Client: The target is protease synthase and sporulation negative regulatory protein PAI 1, from Bacillales.

Target sequence: MLLVVRKMEKDDVRNVREIAINSWENTYKSIIPEIIQRDFLDMAYNEVVLKNRLENSPFYIAELDGELIGFANFSNVKMDGAVELSAIYMKPGFESRGVGTMLLNRGIEELKPKRIYVSVETENTSGMNFYKARNFKFESEYDDNFNGHILKTTRLFLEQ

Starting minibinder: DDRRNSIARRFLDDAREVAEEHGLDIDFDRYPPTIESAVALMEEFSPEQLDEAWDAFLRGLPN

Folding the sequences together gives this model.
Amino acid sequence: MLLVVRKMEKDDVRNVREIAINSWENTYKSIIPEIIQRDFLDMAYNEVVLKNRLENSPFYIAELDGELIGFANFSNVKMDGAVELSAIYMKPGFESRGVGTMLLNRGIEELKPKRIYVSVETENTSGMNFYKARNFKFESEYDDNFNGHILKTTRLFLEQ
Amino acid sequence: DDRRNSIARRFLDDAREVAEEHGLDIDFDRYPPTIESAVALMEEFSPEQLDEAWDAFLRGLPN
Repeated sequence: MLLVVRKMEKDDVRNVREIAINSWENTYKSIIPEIIQRDFLDMAYNEVVLKNRLENSPFYIAELDGELIGFANFSNVKMDGAVELSAIYMKPGFESRGVGTMLLNRGIEELKPKRIYVSVETENTSGMNFYKARNFKFESEYDDNFNGHILKTTRLFLEQ
Repeated sequence: DDRRNSIARRFLDDAREVAEEHGLDIDFDRYPPTIESAVALMEEFSPEQLDEAWDAFLRGLPN
């Protein structure tokens, strides 16, 4: 079995969208109302928007024997050396296999950031555990308002 | 699809802030809060300005 991380390409767009849809449903089913999840996915992961994100930001995918099983999207490196980890998701059933670590490390190796930030929903325990295990530190916690729905968010960072 | 999307509105709001910071003369009244408007708006920005708008928008999404 061959696990590979590579830069995303245009032909990956539909598969990345499918991973996002399935991962969101699995992760947020009891946390984010289904209608709000659909609005996020339709806006952030429609094919036109996803192609634009691919062309304008670092975007990596993980393959296992040629099948896409995960992705990560980073911001470009800011003037102060910081990056945002904008998204990291695995296909359901492929979590906790080191895929997320490989995606994170690929971004670190290519971008060489001084600091990595992530904003993670506070009730997303699997995501919180992933970041804590990789030595991300707490920075702040805030409420985000999504059309009246309050979503508690934790901001974490990793020094390089 | 011209249907309203609350998350498209968040992107348009983030994009408006970027436009103001860079002194861009964009008539945001032309852009209702739909996905189609968000896509059309992406053509109004340079790649660097669009990157700023996406960073602001994606930071607000759960990871």

Consultant: All structures and effects on binding here are computed predictions, not laboratory measurements.

Client: What happens with binder mutations I7→N and R10→H in helix 1, plus D51→N and L58→Q in helix 3?

Consultant: This mutant ranks far worse than the start, which remains the current lead. Binder I7 lies against target D39, F40, M43 and F146, while R10 forms a salt bridge with target D144. D51 hydrogen-bonds to target N76, and L58 meets target R53 and S86. The mutant cannot be placed reliably. Losing two hydrophobic side chains and a charge pair could explain that, but their effects are inseparable.

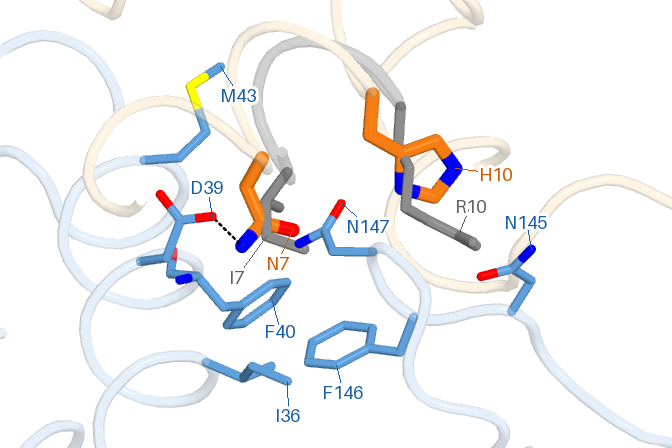
Binder I7→N and R10→H, with old side chains gray, new ones orange, and target residues, including F40, M43 and F146, blue. These views use one predicted model apiece and draw its polar contacts as dashes; the description keeps to bonds found in a majority of the models.

Client: And W54→F, in helix 3?

Consultant: It is expected to be a stronger binder and becomes the current lead. Tryptophan touches target M43, V49 and R53 and hydrogen-bonds to N52; phenylalanine keeps only V49. Fewer contacts hardly explain a gain, although the smaller ring may let the helix settle better, since binder F57 now reaches target A44.

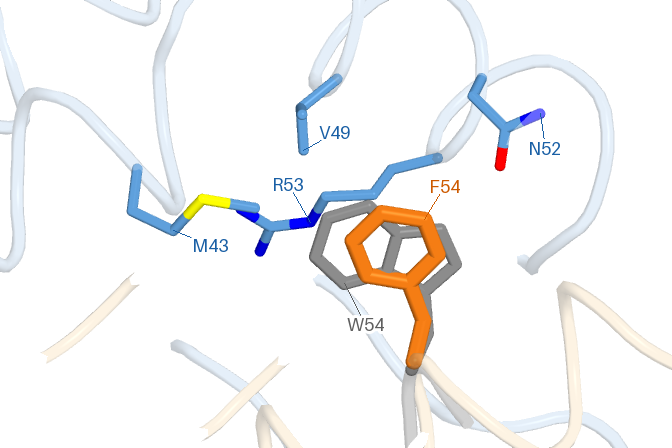
Binder W54→F beside target M43, V49, N52 and R53.

Client: What about N5→S and P62→E in the terminal loops, with F11→Y and F54→A in the helices?

Consultant: The combination is predicted to be strongly deleterious. In the current lead, N5 hydrogen-bonds to the backbone of target D39, F11 and F54 touch target M43 and V49 respectively, and P62 sits among target W24, I32 and F146. No dependable bound structure emerges for the mutant. Removing a ring and putting charge in hydrophobic surroundings are both plausible causes.

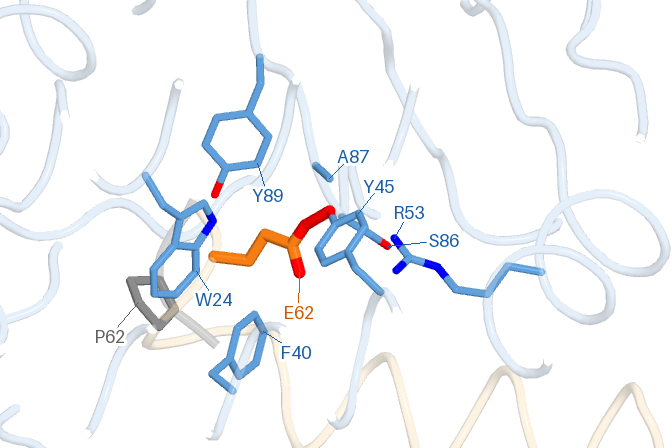
Binder P62→E with target W24, F40 and Y89.

Client: How does M42→S in helix 2 fare?

Consultant: It is predicted to bind much more weakly. Methionine rests against target N52, whereas serine only grazes target V48. Binder N5 also loses its hydrogen bond to target D39. Serine is probably too short and polar to fill this space.

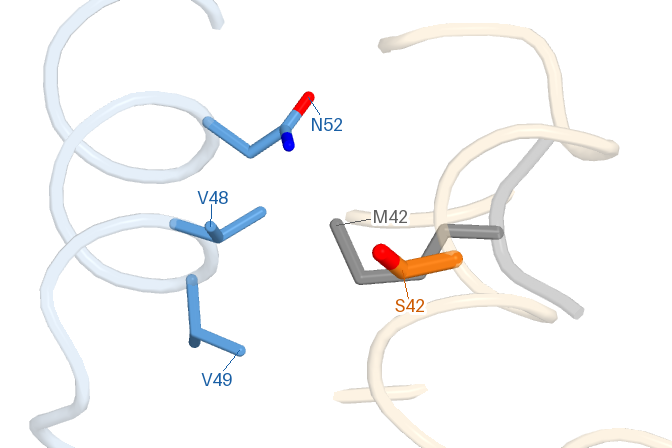
Binder M42→S near target V48, V49 and N52.

Client: Suppose R10→M, M42→L, D55→I and F57→W come together, across all three helices?

Consultant: That mutant ranks far worse. It gives up the salt bridges from binder R10 to target D144 and from binder D55 to target K78. It also enlarges the ring facing target M43 and A44 and alters the side chain against target N52. Its placement is too uncertain to describe new contacts, and no single mutation can be blamed.

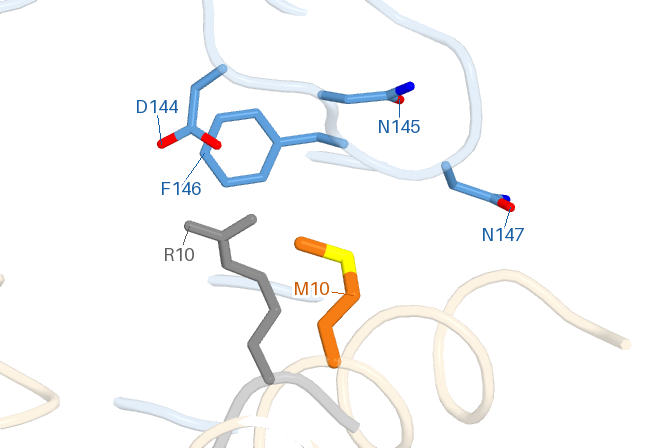
Binder R10→M, laid onto the earlier design's pose, near target D144, N145 and F146.

Client: What do S6→P, V39→I and P47→G do, one in each helix?

Consultant: Together they are predicted to be deleterious. Binder P6 keeps serine's contact with target N147 and adds D39, while position 39 still meets target V48 and position 47 still skims target N56. These local contacts explain little. Elsewhere, binder R3 loses a salt bridge to target D42, and binder N63 a hydrogen bond to target I88.

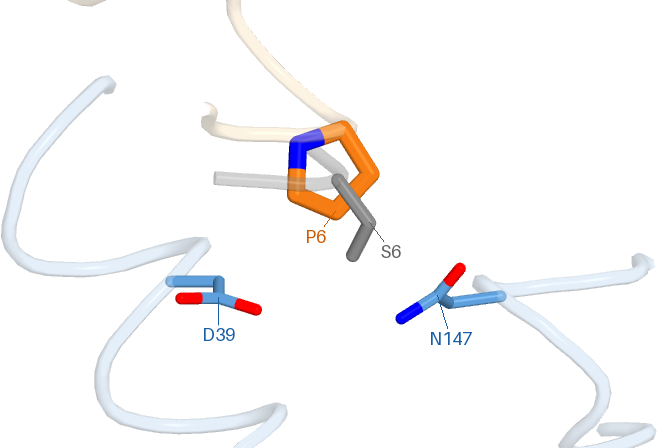
Binder S6→P beside target D39 and N147.

Client: And V39→I with I7→V in helix 1 and L61→F in the C-terminal loop?

Consultant: This mutant is predicted to bind more tightly, and all three mutations enter the current lead. Binder V7 and I39 keep their predecessors' partners. F61 retains leucine's contacts with target F40 and F146 and adds L151. An aromatic ring may fill that hydrophobic patch better, though its contribution is not isolated.

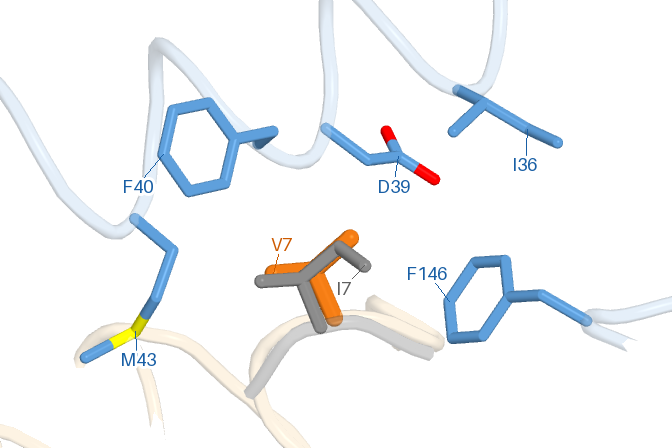
Binder I7→V against target D39, F40, M43 and F146.

Client: What does P47→G do alone?

Consultant: It ranks worse. Either residue only brushes target N56, so direct contact offers no explanation. Proline may steady the beginning of helix 3, where glycine would add flexibility. Farther away, binder F61 loses target L151. This mutation may also have contributed to the earlier setback alongside S6→P and V39→I.

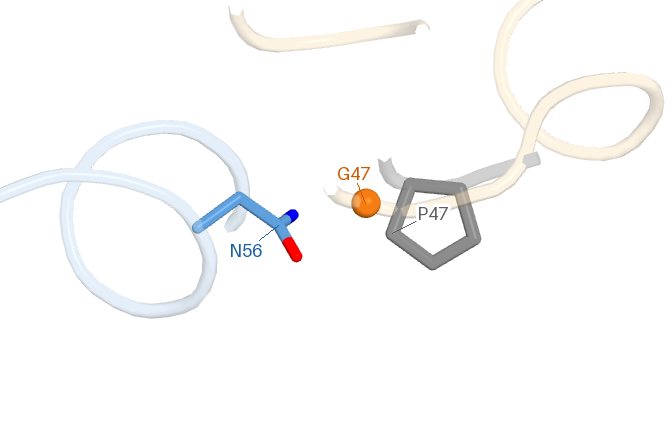
Binder P47→G near target N56.

Client: How about D51→S, in helix 3?

Consultant: It is predicted to be neutral, so the current lead keeps D51. Both aspartate and serine hydrogen-bond to target N76, suggesting that a small polar group matters more here than a negative charge.

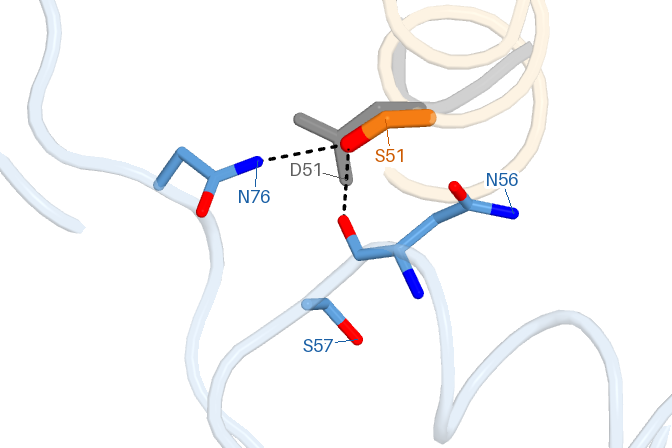
Binder D51→S with target N56, S57 and N76.

Client: And P62→M, near the C terminus?

Consultant: That is expected to be a much weaker binder. In the current lead, P62 lies along target S119, V120, E121 and T153, and its backbone hydrogen-bonds to target Y28. Methionine keeps only V120 and E121, and the backbone bond moves to target Y89. Binder N63 also loses hydrogen bonds to target S119 and E121. Proline's rigidity probably holds the tail in register.

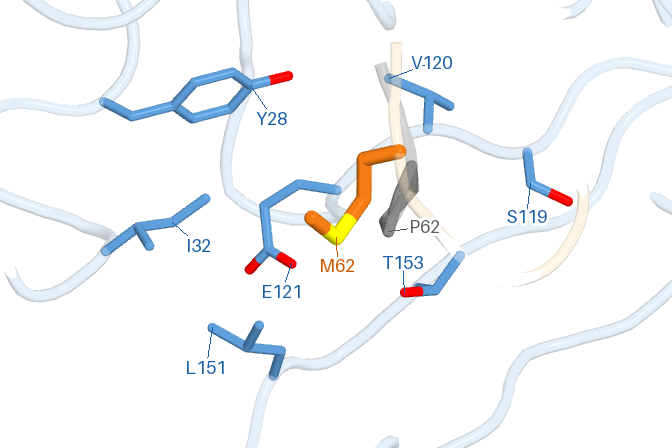
Binder P62→M among target Y28, S119, V120, E121 and T153.

Client: What about S6→P in helix 1, M42→L and E44→N in helix 2, and D55→A in helix 3?

Consultant: The set is predicted to be beneficial and joins the current lead. Binder P6 touches target F146 and N147, without serine's hydrogen bond to the latter. L42 preserves the contact with target N52, and position 44 has no steady partner before or after. A55 only grazes target S75 and S86, giving up a salt bridge to target K78 but removing a negative charge near target E84. Binder L50 and D51 gain contacts with target N56 and S75 respectively. Relieved repulsion may help, but the credit belongs to the group.

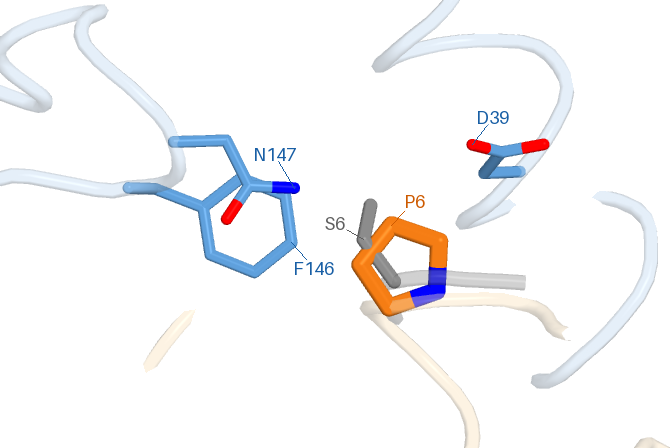
Binder S6→P with target D39, F146 and N147.

Client: What follows from F57→Y, in helix 3?

Consultant: The mutant is predicted to bind far more weakly. Phenylalanine nestles against target F40, M43 and A44. Tyrosine loses A44, and binder V7 loses target M43. I infer that this snug, nonpolar site accommodates a hydroxyl poorly, shifting the binder.

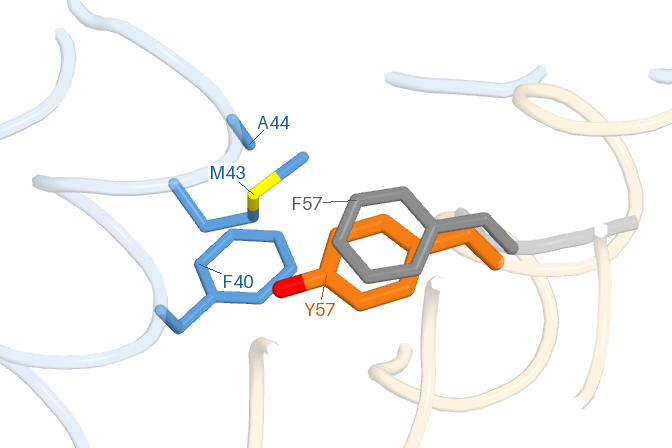
Binder F57→Y against target F40, M43 and A44.

Client: And N5→S, L42→I and P47→G together?

Consultant: They rank worse. Binder S5 still hydrogen-bonds to target D39, but no longer to its backbone. Position 42 switches from target N52 to V49, while position 47 stays at the fringe of target N56. Binder V7 and I35 both lose target M43. Since P47→G is unfavorable alone, the other two are not necessarily at fault.

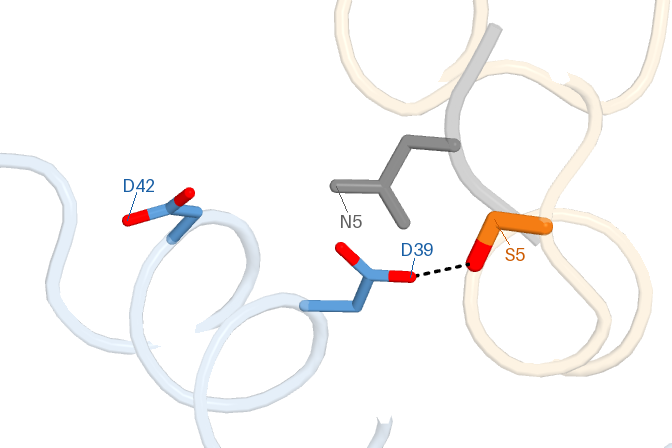
Binder N5→S near target D39 and D42.

Client: How do P6→A in helix 1 and L50→Q and F54→L in helix 3 compare?

Consultant: This mutant is expected to be a weaker binder. A6 keeps proline's partners. Where binder L50 simply touches target N56, glutamine hydrogen-bonds to both N52 and N56. L54 retains target V49 but loses R53, and binder L42 loses target N52. The new hydrogen bonds, which compete with water, may not repay the lost packing.

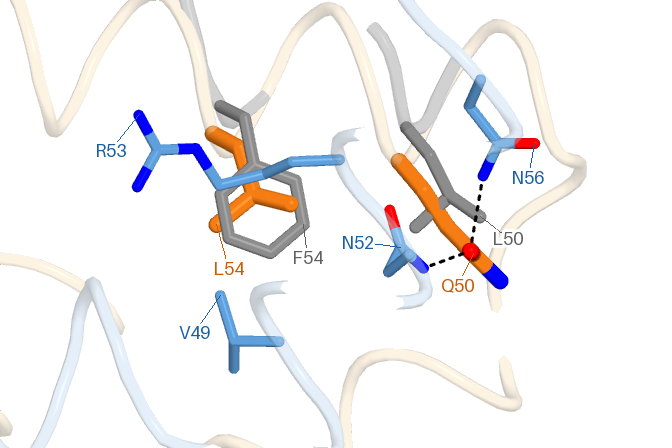
Binder F54→L and L50→Q beside target V49, N52, R53 and N56.

Client: What about D51→R?

Consultant: The prediction is strongly deleterious. Aspartate fits against target S75 and N76, hydrogen-bonding to N76's side chain and backbone. Arginine still touches N76 but bonds to the backbone of target N56 instead, and binder P6 and V7 lose target F146. Because serine is tolerated here, arginine's length or positive charge is a likelier problem than the missing acid.

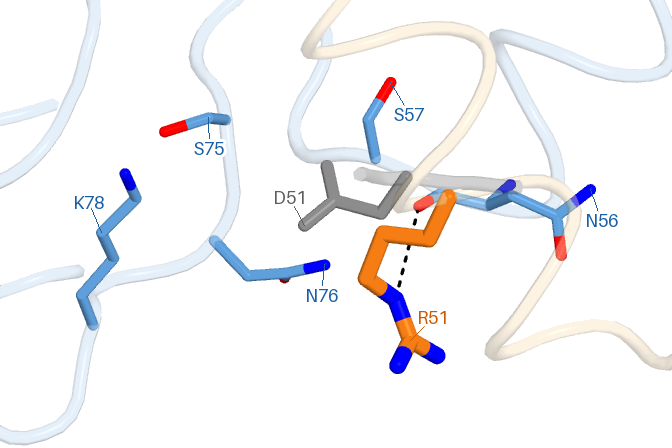
Binder D51→R near target N56, S75, N76 and K78.

Client: And N5→P, V7→W and P47→V?

Consultant: That mutant ranks far worse, with no trustworthy bound arrangement. Tryptophan may overfill valine's place against target D39, F40, M43 and F146. Proline lacks the amide with which binder N5 can bond to target D39, and valine at 47, near target N56, removes a backbone constraint. Any of these could contribute.

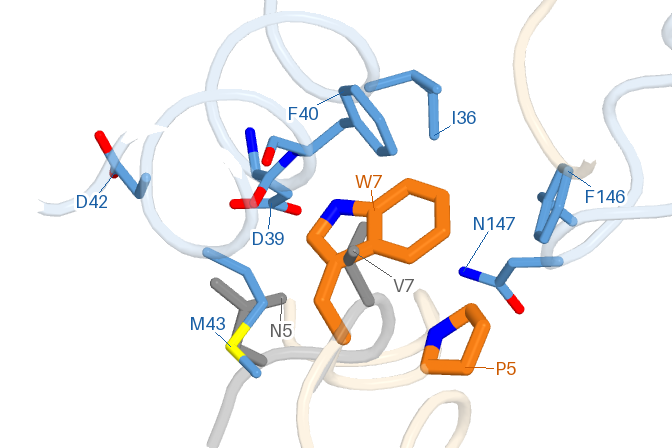
Binder V7→W and N5→P with target D39, F40, M43 and F146.

Client: What does F61→W do in the C-terminal loop?

Consultant: It ranks about the same, so F61 stays. Tryptophan keeps target F40, F146 and L151 and adds I36. Meanwhile, binder P62 trades target S119 and V120 for packing against W24 and Y28. There seems to be room for a larger ring, with no net gain.

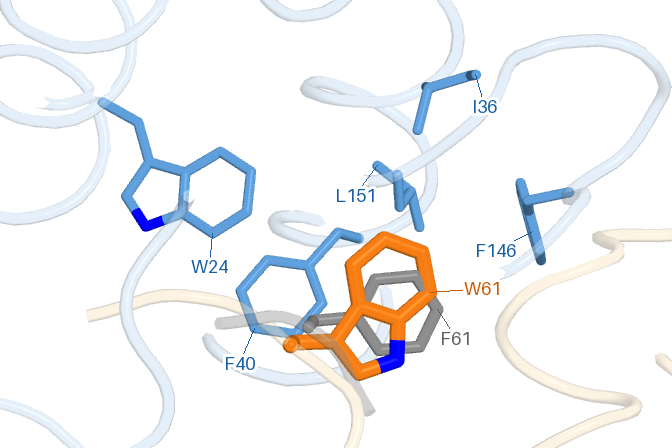
Binder F61→W among target I36, F40, F146 and L151.

Client: Which design is best overall?

Consultant: The current lead, carrying S6→P, I7→V, V39→I, M42→L, E44→N, W54→F, D55→A and L61→F. It ranks far better than the start, and its interface is confidently predicted.

Final sequence: DDRRNPVARRFLDDAREVAEEHGLDIDFDRYPPTIESAIALLENFSPEQLDEAFAAFLRGFPN

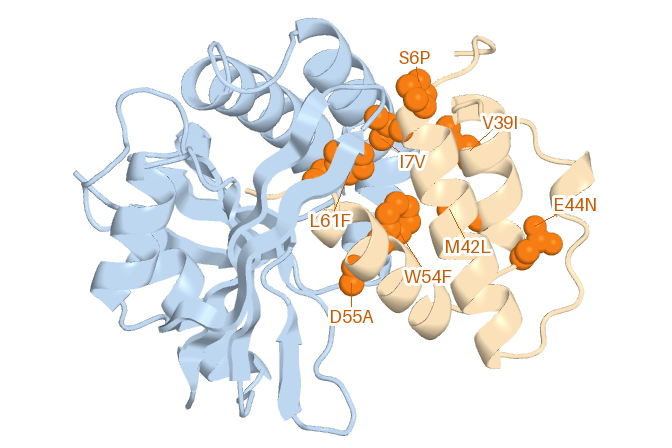
The final complex, with the target pale blue, the binder pale orange, and side chains that differ from the start as orange spheres.

Client: So what does this target want from a binder?

Consultant: The predictions favor closely fitted hydrophobic side chains over target F40, M43 and F146. On the binder, that means valine or isoleucine at 7, phenylalanine at 57, and phenylalanine or tryptophan at 61, supported by F11, I35 and L58. Along target V48, V49, N52 and R53, they favor an aliphatic residue at binder position 39, leucine or methionine at 42, and phenylalanine over tryptophan at 54.

Around that core, they favor a small hydrogen-bonding residue at 51 for target N76, and prolines at 47 and 62, the latter apparently positioning binder N63 against the target backbone. The best design also keeps N5 against target D39 and R10 against target D144, though neither is mutated alone.

The predictions argue against serine at binder position 42, glycine at 47, arginine at 51, tyrosine at 57 and methionine at 62. Tryptophan or asparagine at 7 is also suspect, on the weaker evidence of combined mutations.